# A helical minibinder against the mRNA interferase MazF

The starting design is a 65-residue minibinder that lays three helices against MazF, an mRNA interferase from Epsilonproteobacteria.

Target sequence: MEEVNPFDQWNKIKKSTNKKNYPLHFKEREIYYIRIGKNIGYEQNGKGDFFLRPVLILRKFNRFFFIGIPLTSQAKDDIFHYKFSFKENKESYAVLSQIRAFDANRLERKIGKMSNNDFIELKERIKELLKL

Starting binder: MRKMTAKERKALEELKAILKRYVETLARQRERLRREEGKSEAELSEIFGDSSDAYAPLDEILKNN

This is the structural model for those sequences.
């Protein structure tokens, strides 16, 4: 519900990002921990606190903006979760029901990359979900 | 304050349309799970989160550019 002051906030975000993380290099299929603060939903958090959550880069629009898919380690077997692995001996689930746009300033650090085969299959699963 | 190229604006509009369809699809699935499978609000929130505003950042960019 934080319908922020979009004009001033967008300008400040662009300037701050250029100063702090210039150049910021991230690519599709990469997986990052992302800073999550004041979010609504499953990533509940208190004011002033934040958490790190892994997010897959689904589509990079530009260096400031991308579409991402949060990951969970909690096993789920339904149409809303895509099971894959990018670390040895660890299964991850892309939460297809929680895709959203992200400000790239939230990117904390890269932790891996989804295989090309999984990325192709993931996008097919998203297309099938959109048919519903 | 229009900083976007015409190409960038078109791409962002297309992305927003896709995300809007995605949100609408999820809303139907959320209701189906509630009605047909009897899922609680807690279960639905675990699946869908509160991301009904999946495209809100795009709206801000488009409105201000």
């Amino acid at each position: 519900m934080e319908e922020v002051n979009p004009f001033d906030q967008w300008n400040k975000i662009k300037k701050s990002t250029n100063k702090k993380n210039y150049p910021l290099h991230f690519k599709e299929r990469e997986i990052y921990y992302i800073r999550i603060g004041k979010n609504i939903g499953y990533e509940q958090n208190g004011k002033g606190d934040f958490f790190l959550r892994p997010v897959l880069i689904l589509r990079k629009f530009n260096r400031f903006f991308f579409i991402g898919i949060p990951l969970t380690s909690q096993a789920k077997d339904d149409i809303f979760h895509y099971k894959f692995s990018f670390k040895e001996n660890k299964e991850s689930y892309a939460v297809l029901s929680q895709i959203r746009a992200f400000d790239a300033n939230r990117l904390e650090r890269k932790i891996g990359k989804m295989s090309n085969n999984d990325f192709i299959e993931l996008k097919e699963r998203i297309k099938e979900l959109l048919k519903l | 304050m229009r900083k976007m190229t015409a190409k960038e604006r078109k791409a962002l509009e297309e992305l927003k349309a896709i995300l809007k369809r995605y949100v609408e699809t999820l809303a139907r699935q959320r209701e189906r799970l509630r009605r047909e499978e009897g899922k609680s609000e807690a279960e639905l929130s675990e699946i869908f989160g509160d991301s009904s505003d999946a495209y809100a950042p795009l709206d801000e960019i488009l409105k201000n550019n």

Helix 1 runs from MazF F61 and I67 to MazF F80 and L132, and midway its Y22 hydrogen-bonds to the target backbone from L96 to I99. Helix 2 sets I47 and F48 against MazF F80, while helix 3 covers the target's strand residues F65 and A101. All structures here are predictions, and every effect on binding is computed from them rather than measured. Each step mutates the parent sequence, meaning the best design so far.

## Helix 2 and the face of helix 1

The first step, E46M, ranks level with the start, which remains the parent. On helix 2, the glutamate forms a salt bridge with MazF K76. Methionine gives that up but keeps the backbone hydrogen bond to MazF Q98, so the charge pair seems to contribute little.

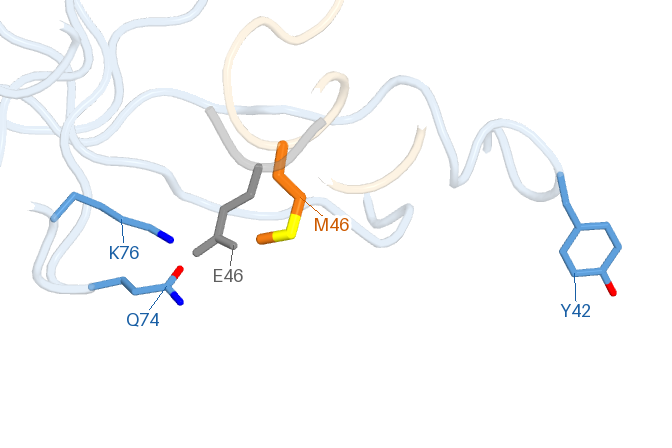
E46M beside MazF Y42, Q74 and K76, with the old side chain gray, the new one orange and target residues blue. In every panel, a dashed line is a polar contact in that particular model; the description keeps to bonds found in a majority of the models.

L15A, in helix 1, ranks worse. Leucine rests on MazF I67; with alanine the pose shifts, position 15 meets MazF F61, and binder L19 takes over the I67 contact. A methyl group is probably too small for this hydrophobic patch.

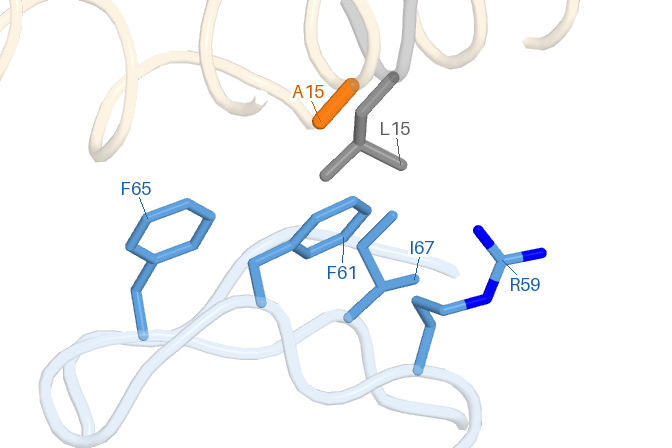
L15A with MazF R59, F61, F65 and I67.

L12F/R21Y/F48L ranks far lower. In the parent, L12 lies on MazF F61, R21 grazes MazF L130, and F48 covers MazF F80 and S97. The variant cannot be placed reliably, and the blame cannot be divided among its mutations.

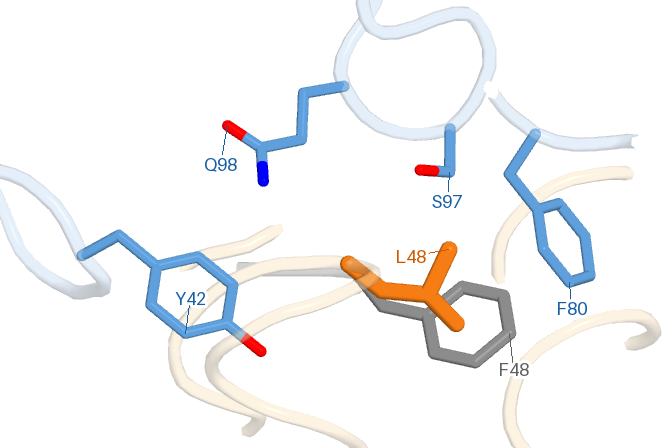
F48L, overlaid on the parent pose, with MazF Y42, F80, S97 and Q98.

## Along the target's strands

With P57Y the modelled interaction gets stronger, and this variant becomes the parent. Proline in helix 3 touches only MazF A101, whereas tyrosine also reaches F102. The pose adjusts, bringing binder L15 onto MazF F65. The ring probably helps by covering more strand surface, and removing a proline may also suit the helix.

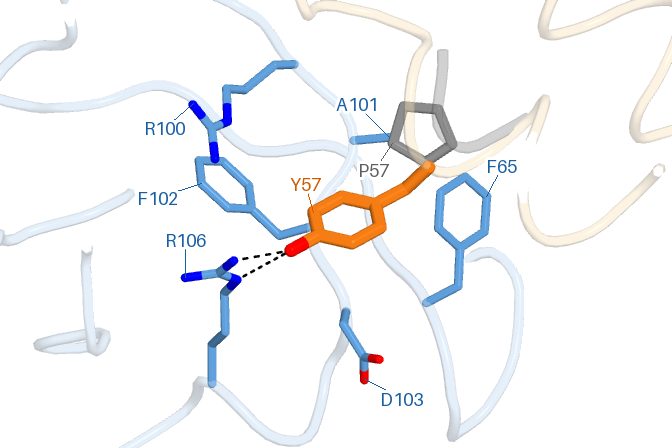
P57Y among MazF F65, R100, A101, F102, D103 and R106.

E8T ranks below the new parent. Early in helix 1, the glutamate only brushes MazF F61, and threonine makes no lasting contact. Yet the binder shifts: L15 leaves MazF F65, T25 leaves MazF L130, and A54 loses its backbone hydrogen bond to MazF A101. The local contacts do not explain why.

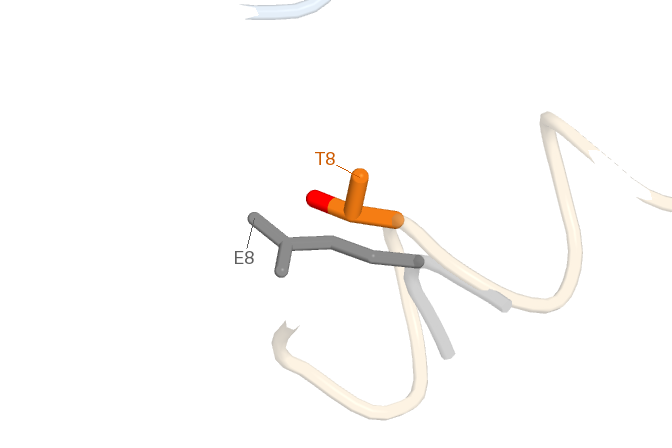
E8T, with the old binder overlaid on the new pose and no target residue near enough to draw.

The next step, K39M/S45G/A54P, ranks much worse and yields no dependable pose. In the parent, loop residue K39 has no stable target contact, S45 in helix 2 skims MazF Q98, and A54 pairs backbone to backbone with MazF A101. Proline lacks an amide hydrogen and could disrupt that pairing, while glycine could loosen helix 2, but neither is tested alone.

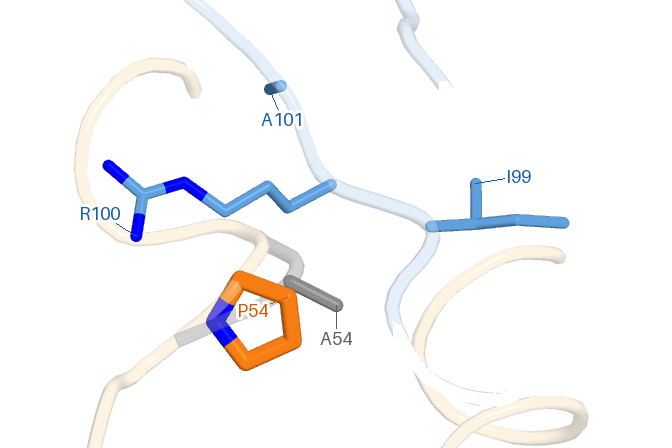
A54P, overlaid on the parent pose, with MazF I99, R100 and A101.

E8W also ranks far lower. A large ring replaces the glutamate at the edge of MazF F61, and the binder's placement becomes uncertain. Since both threonine and tryptophan fall short, glutamate's charge or helix preference may matter more than its faint contact suggests.

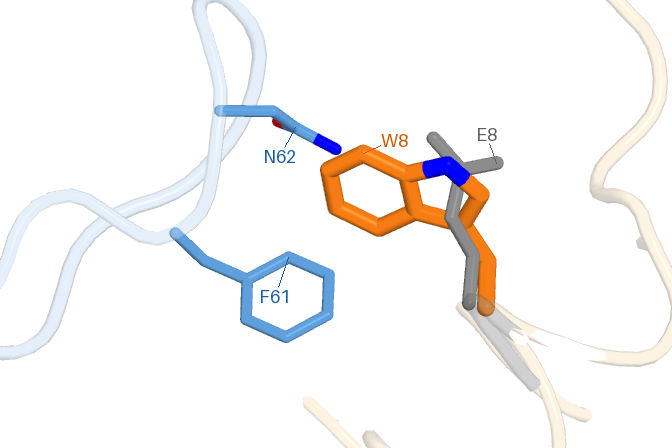
E8W, overlaid on the parent pose, near MazF F61 and N62.

## Around the target's 96–99 loop

R21P makes the modelled interaction much weaker. Neither residue holds a steady contact with the target, but the pose moves and neighbouring Y22 stops packing against MazF S97. Proline in the middle of helix 1 probably distorts the backbone that presents the tyrosine.

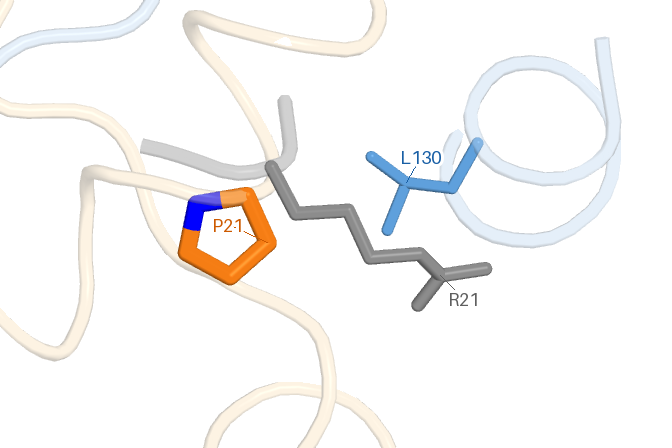
R21P near MazF L130.

F48T ranks far worse. The phenylalanine on helix 2 lies against MazF F80 and S97, and with threonine no convincing pose emerges. A short polar side chain presumably cannot replace the contact between two aromatic rings.

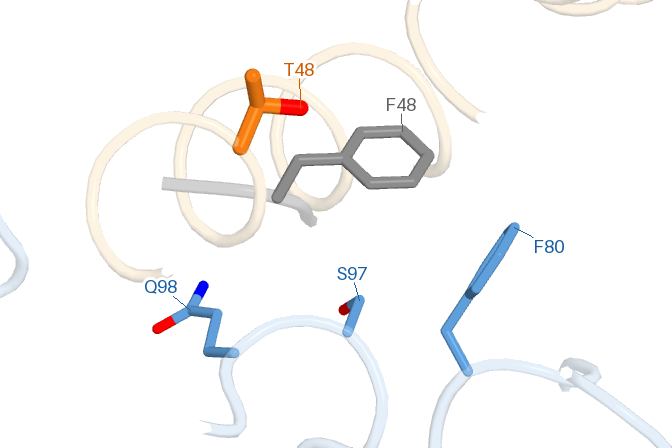
F48T, overlaid on the parent pose, with MazF F80, S97 and Q98.

Y22L falls far below the parent as well, with no trustworthy placement. Tyrosine hydrogen-bonds to the backbone of MazF L96 through I99 while packing against S97, I99 and L130. Leucine is hydrophobic but has neither the reach nor the hydroxyl, which likely leaves the loop's polar backbone without its partner.

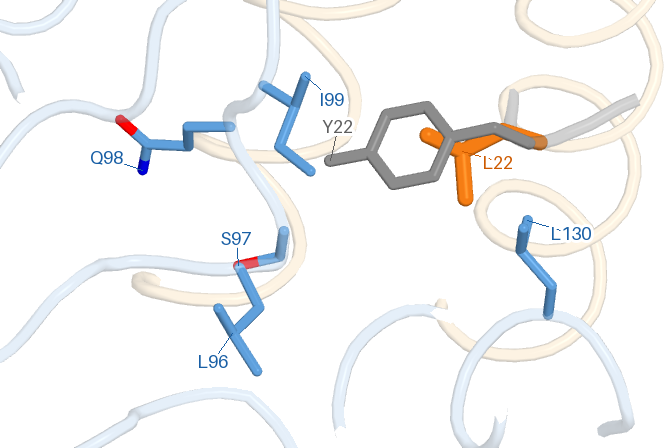
Y22L, overlaid on the parent pose, with MazF L96 through I99 and L130.

## Helix 1 over MazF F61 and I67

L15W ranks higher and is carried forward alongside P57Y. Leucine touches MazF F65 and I67, whereas tryptophan spans MazF L58, R59, F61 and I67. In the shifted pose, binder E8 packs against MazF N62 and hydrogen-bonds to it, though binder T25 leaves MazF L130 and binder L58 leaves MazF F65. The broad indole appears to fill a patch that leucine only partly covers, consistent with the alanine result.

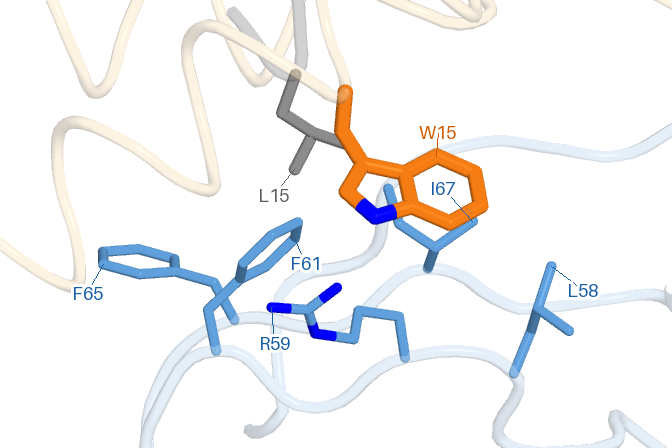
L15W with MazF L58, R59, F61, F65 and I67.

With L19D the ranking drops sharply. One helical turn from W15, the leucine makes only glancing contact with MazF I67 and I99, and the aspartate variant has no reliable pose. Stripping water from a carboxylate beside these nonpolar residues is probably costly.

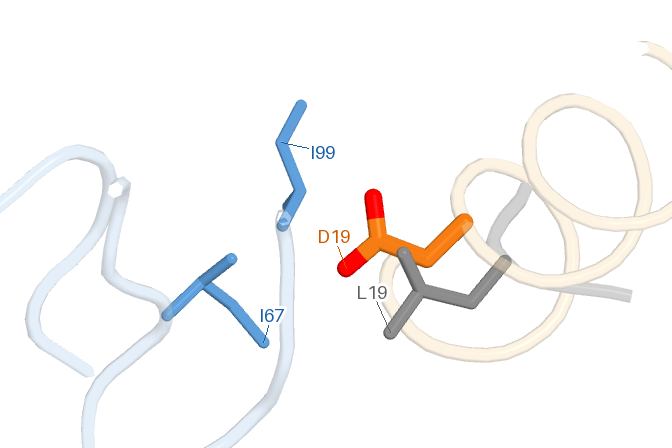
L19D, overlaid on the parent pose, beside MazF I67 and I99.

W15E weakens the modelled interaction. Glutamate still touches MazF R59 and I67 and adds a salt bridge to R59, but it gives up MazF L58 and F61. Binder E8 loses MazF N62, while binder L58 regains MazF F65. The charge pair apparently does not repay the lost ring.

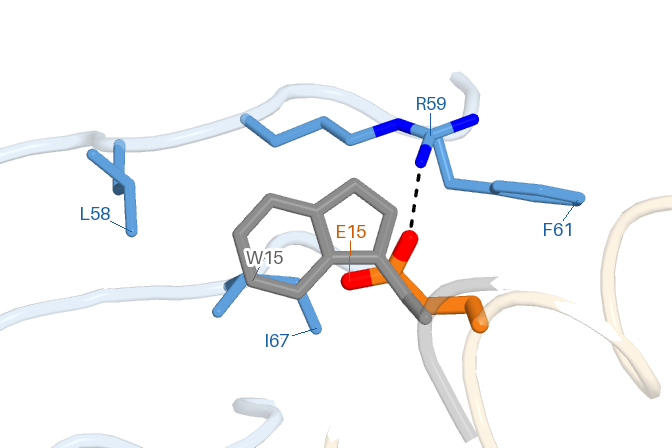
W15E with MazF L58, R59, F61 and I67.

## The two ends of helix 1 and the end of helix 2

R2P/L12I/T25I ranks better and becomes the parent sequence. Position 2, in the N-terminal loop, stays on MazF F64, and position 12 stays on MazF F61. I25 adds MazF L130 to threonine's contact with L132. Binder Y22 also gains MazF L129, and binder L58 gains MazF I67. A nonpolar side chain among the target's terminal leucines is a plausible reason, but this step isolates none of the three mutations.

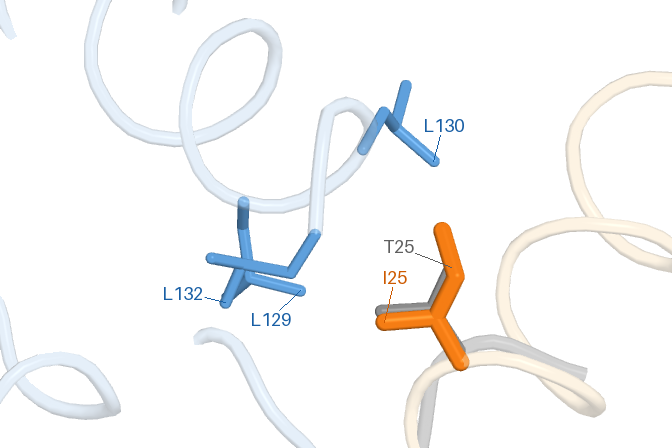
T25I with MazF L129, L130 and L132.

I25M/I47T/F48S ranks far worse. M25 keeps MazF L132 and trades L130 for F80 and L129. T47 stays on MazF F80 but loses its backbone hydrogen bond to MazF Q98, and S48 no longer holds the target. Binder L19 and L26 pick up MazF I99 and F80, respectively, but Y22 loses its hydrogen bonds to MazF S97 and Q98. Given F48T, losing that ring is a likely contributor, though not necessarily the only one.

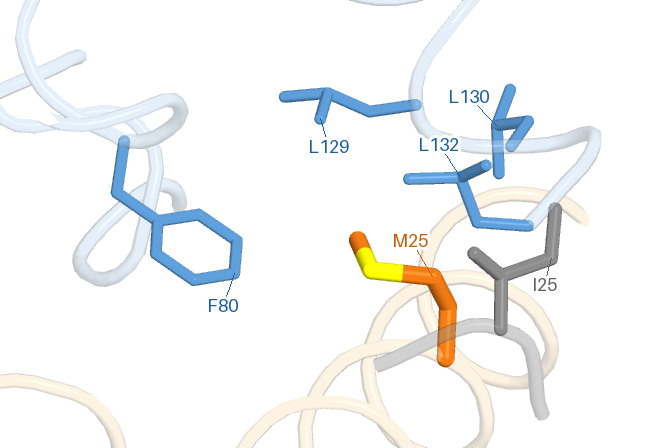
I25M with MazF F80, L129, L130 and L132.

G49T, in the loop after helix 2, ranks lower. Threonine packs against MazF Q98, which glycine hardly reaches, and binder L19 and L26 again gain MazF I99 and F80. However, Y22 loses its hydrogen bonds to the backbone of MazF S97, Q98 and I99. The added bulk may nudge the tyrosine and the target loop out of alignment.

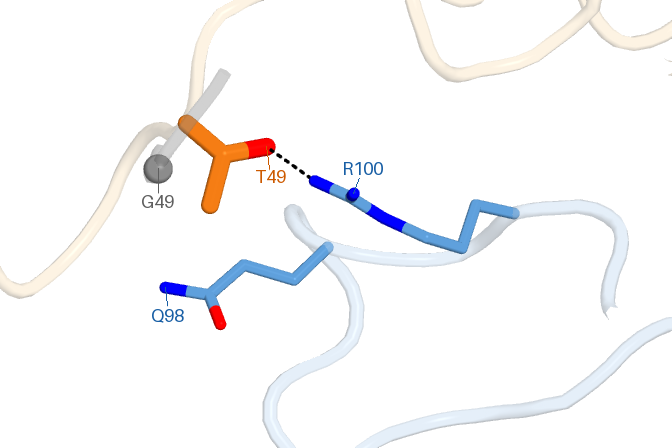
G49T beside MazF Q98 and R100.

With I12Y the modelled interaction gets much weaker. Tyrosine meets MazF F61 as isoleucine does, and binder L58 gains MazF F65, but Y22 loses its packing on MazF S97 and its hydrogen bonds to S97 and Q98. A bulky ring here may displace helix 1, which would also fit the earlier variant containing L12F.

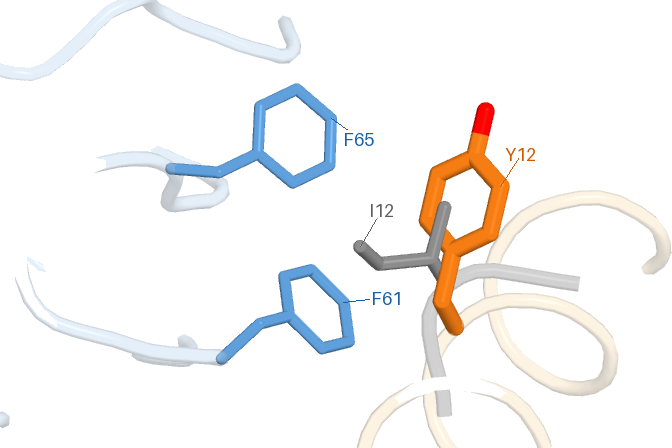
I12Y with MazF F61 and F65, the old binder overlaid on the new pose.

## The whole interface

The best design is R2P/L12I/L15W/T25I/P57Y, which ranks far above the start and has a confidently predicted interface.

Final binder: MPKMTAKERKAIEEWKAILKRYVEILARQRERLRREEGKSEAELSEIFGDSSDAYAYLDEILKNN

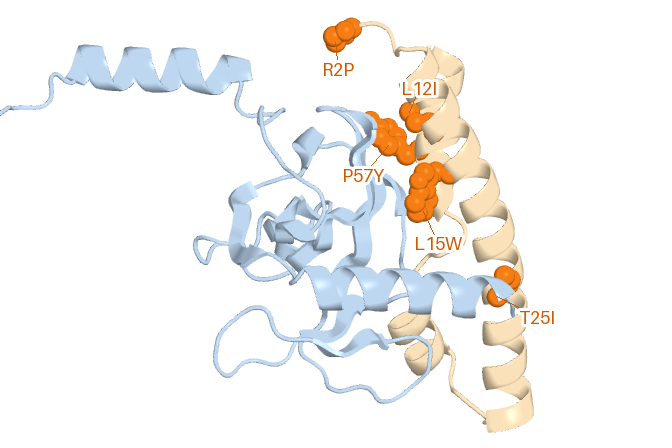
The final complex, with MazF pale blue, the binder pale orange and side chains that differ from the start as orange spheres.

The predictions favor a binder built around Y22, hydrogen-bonded to the backbone of MazF L96 through I99, with F48 against MazF F80 and S97. They also favor large aromatics on the target's strands: W15 across MazF L58, R59, F61 and I67, and Y57 over MazF F65, A101 and F102, with a hydrogen bond to D103. Aliphatic residues at binder positions 12 and 25 appear to suit MazF F61 and the terminal leucines, although those mutations arrive together. Glutamate is preferred at binder position 8, while the E46 salt bridge looks dispensable.

They disfavor small or acidic residues at binder position 15, aspartate at 19, an aromatic at 12, small polar residues at 48, threonine in place of G49, and prolines within the helices. New packing elsewhere does not compensate in any variant that loses hydrogen bonds from Y22.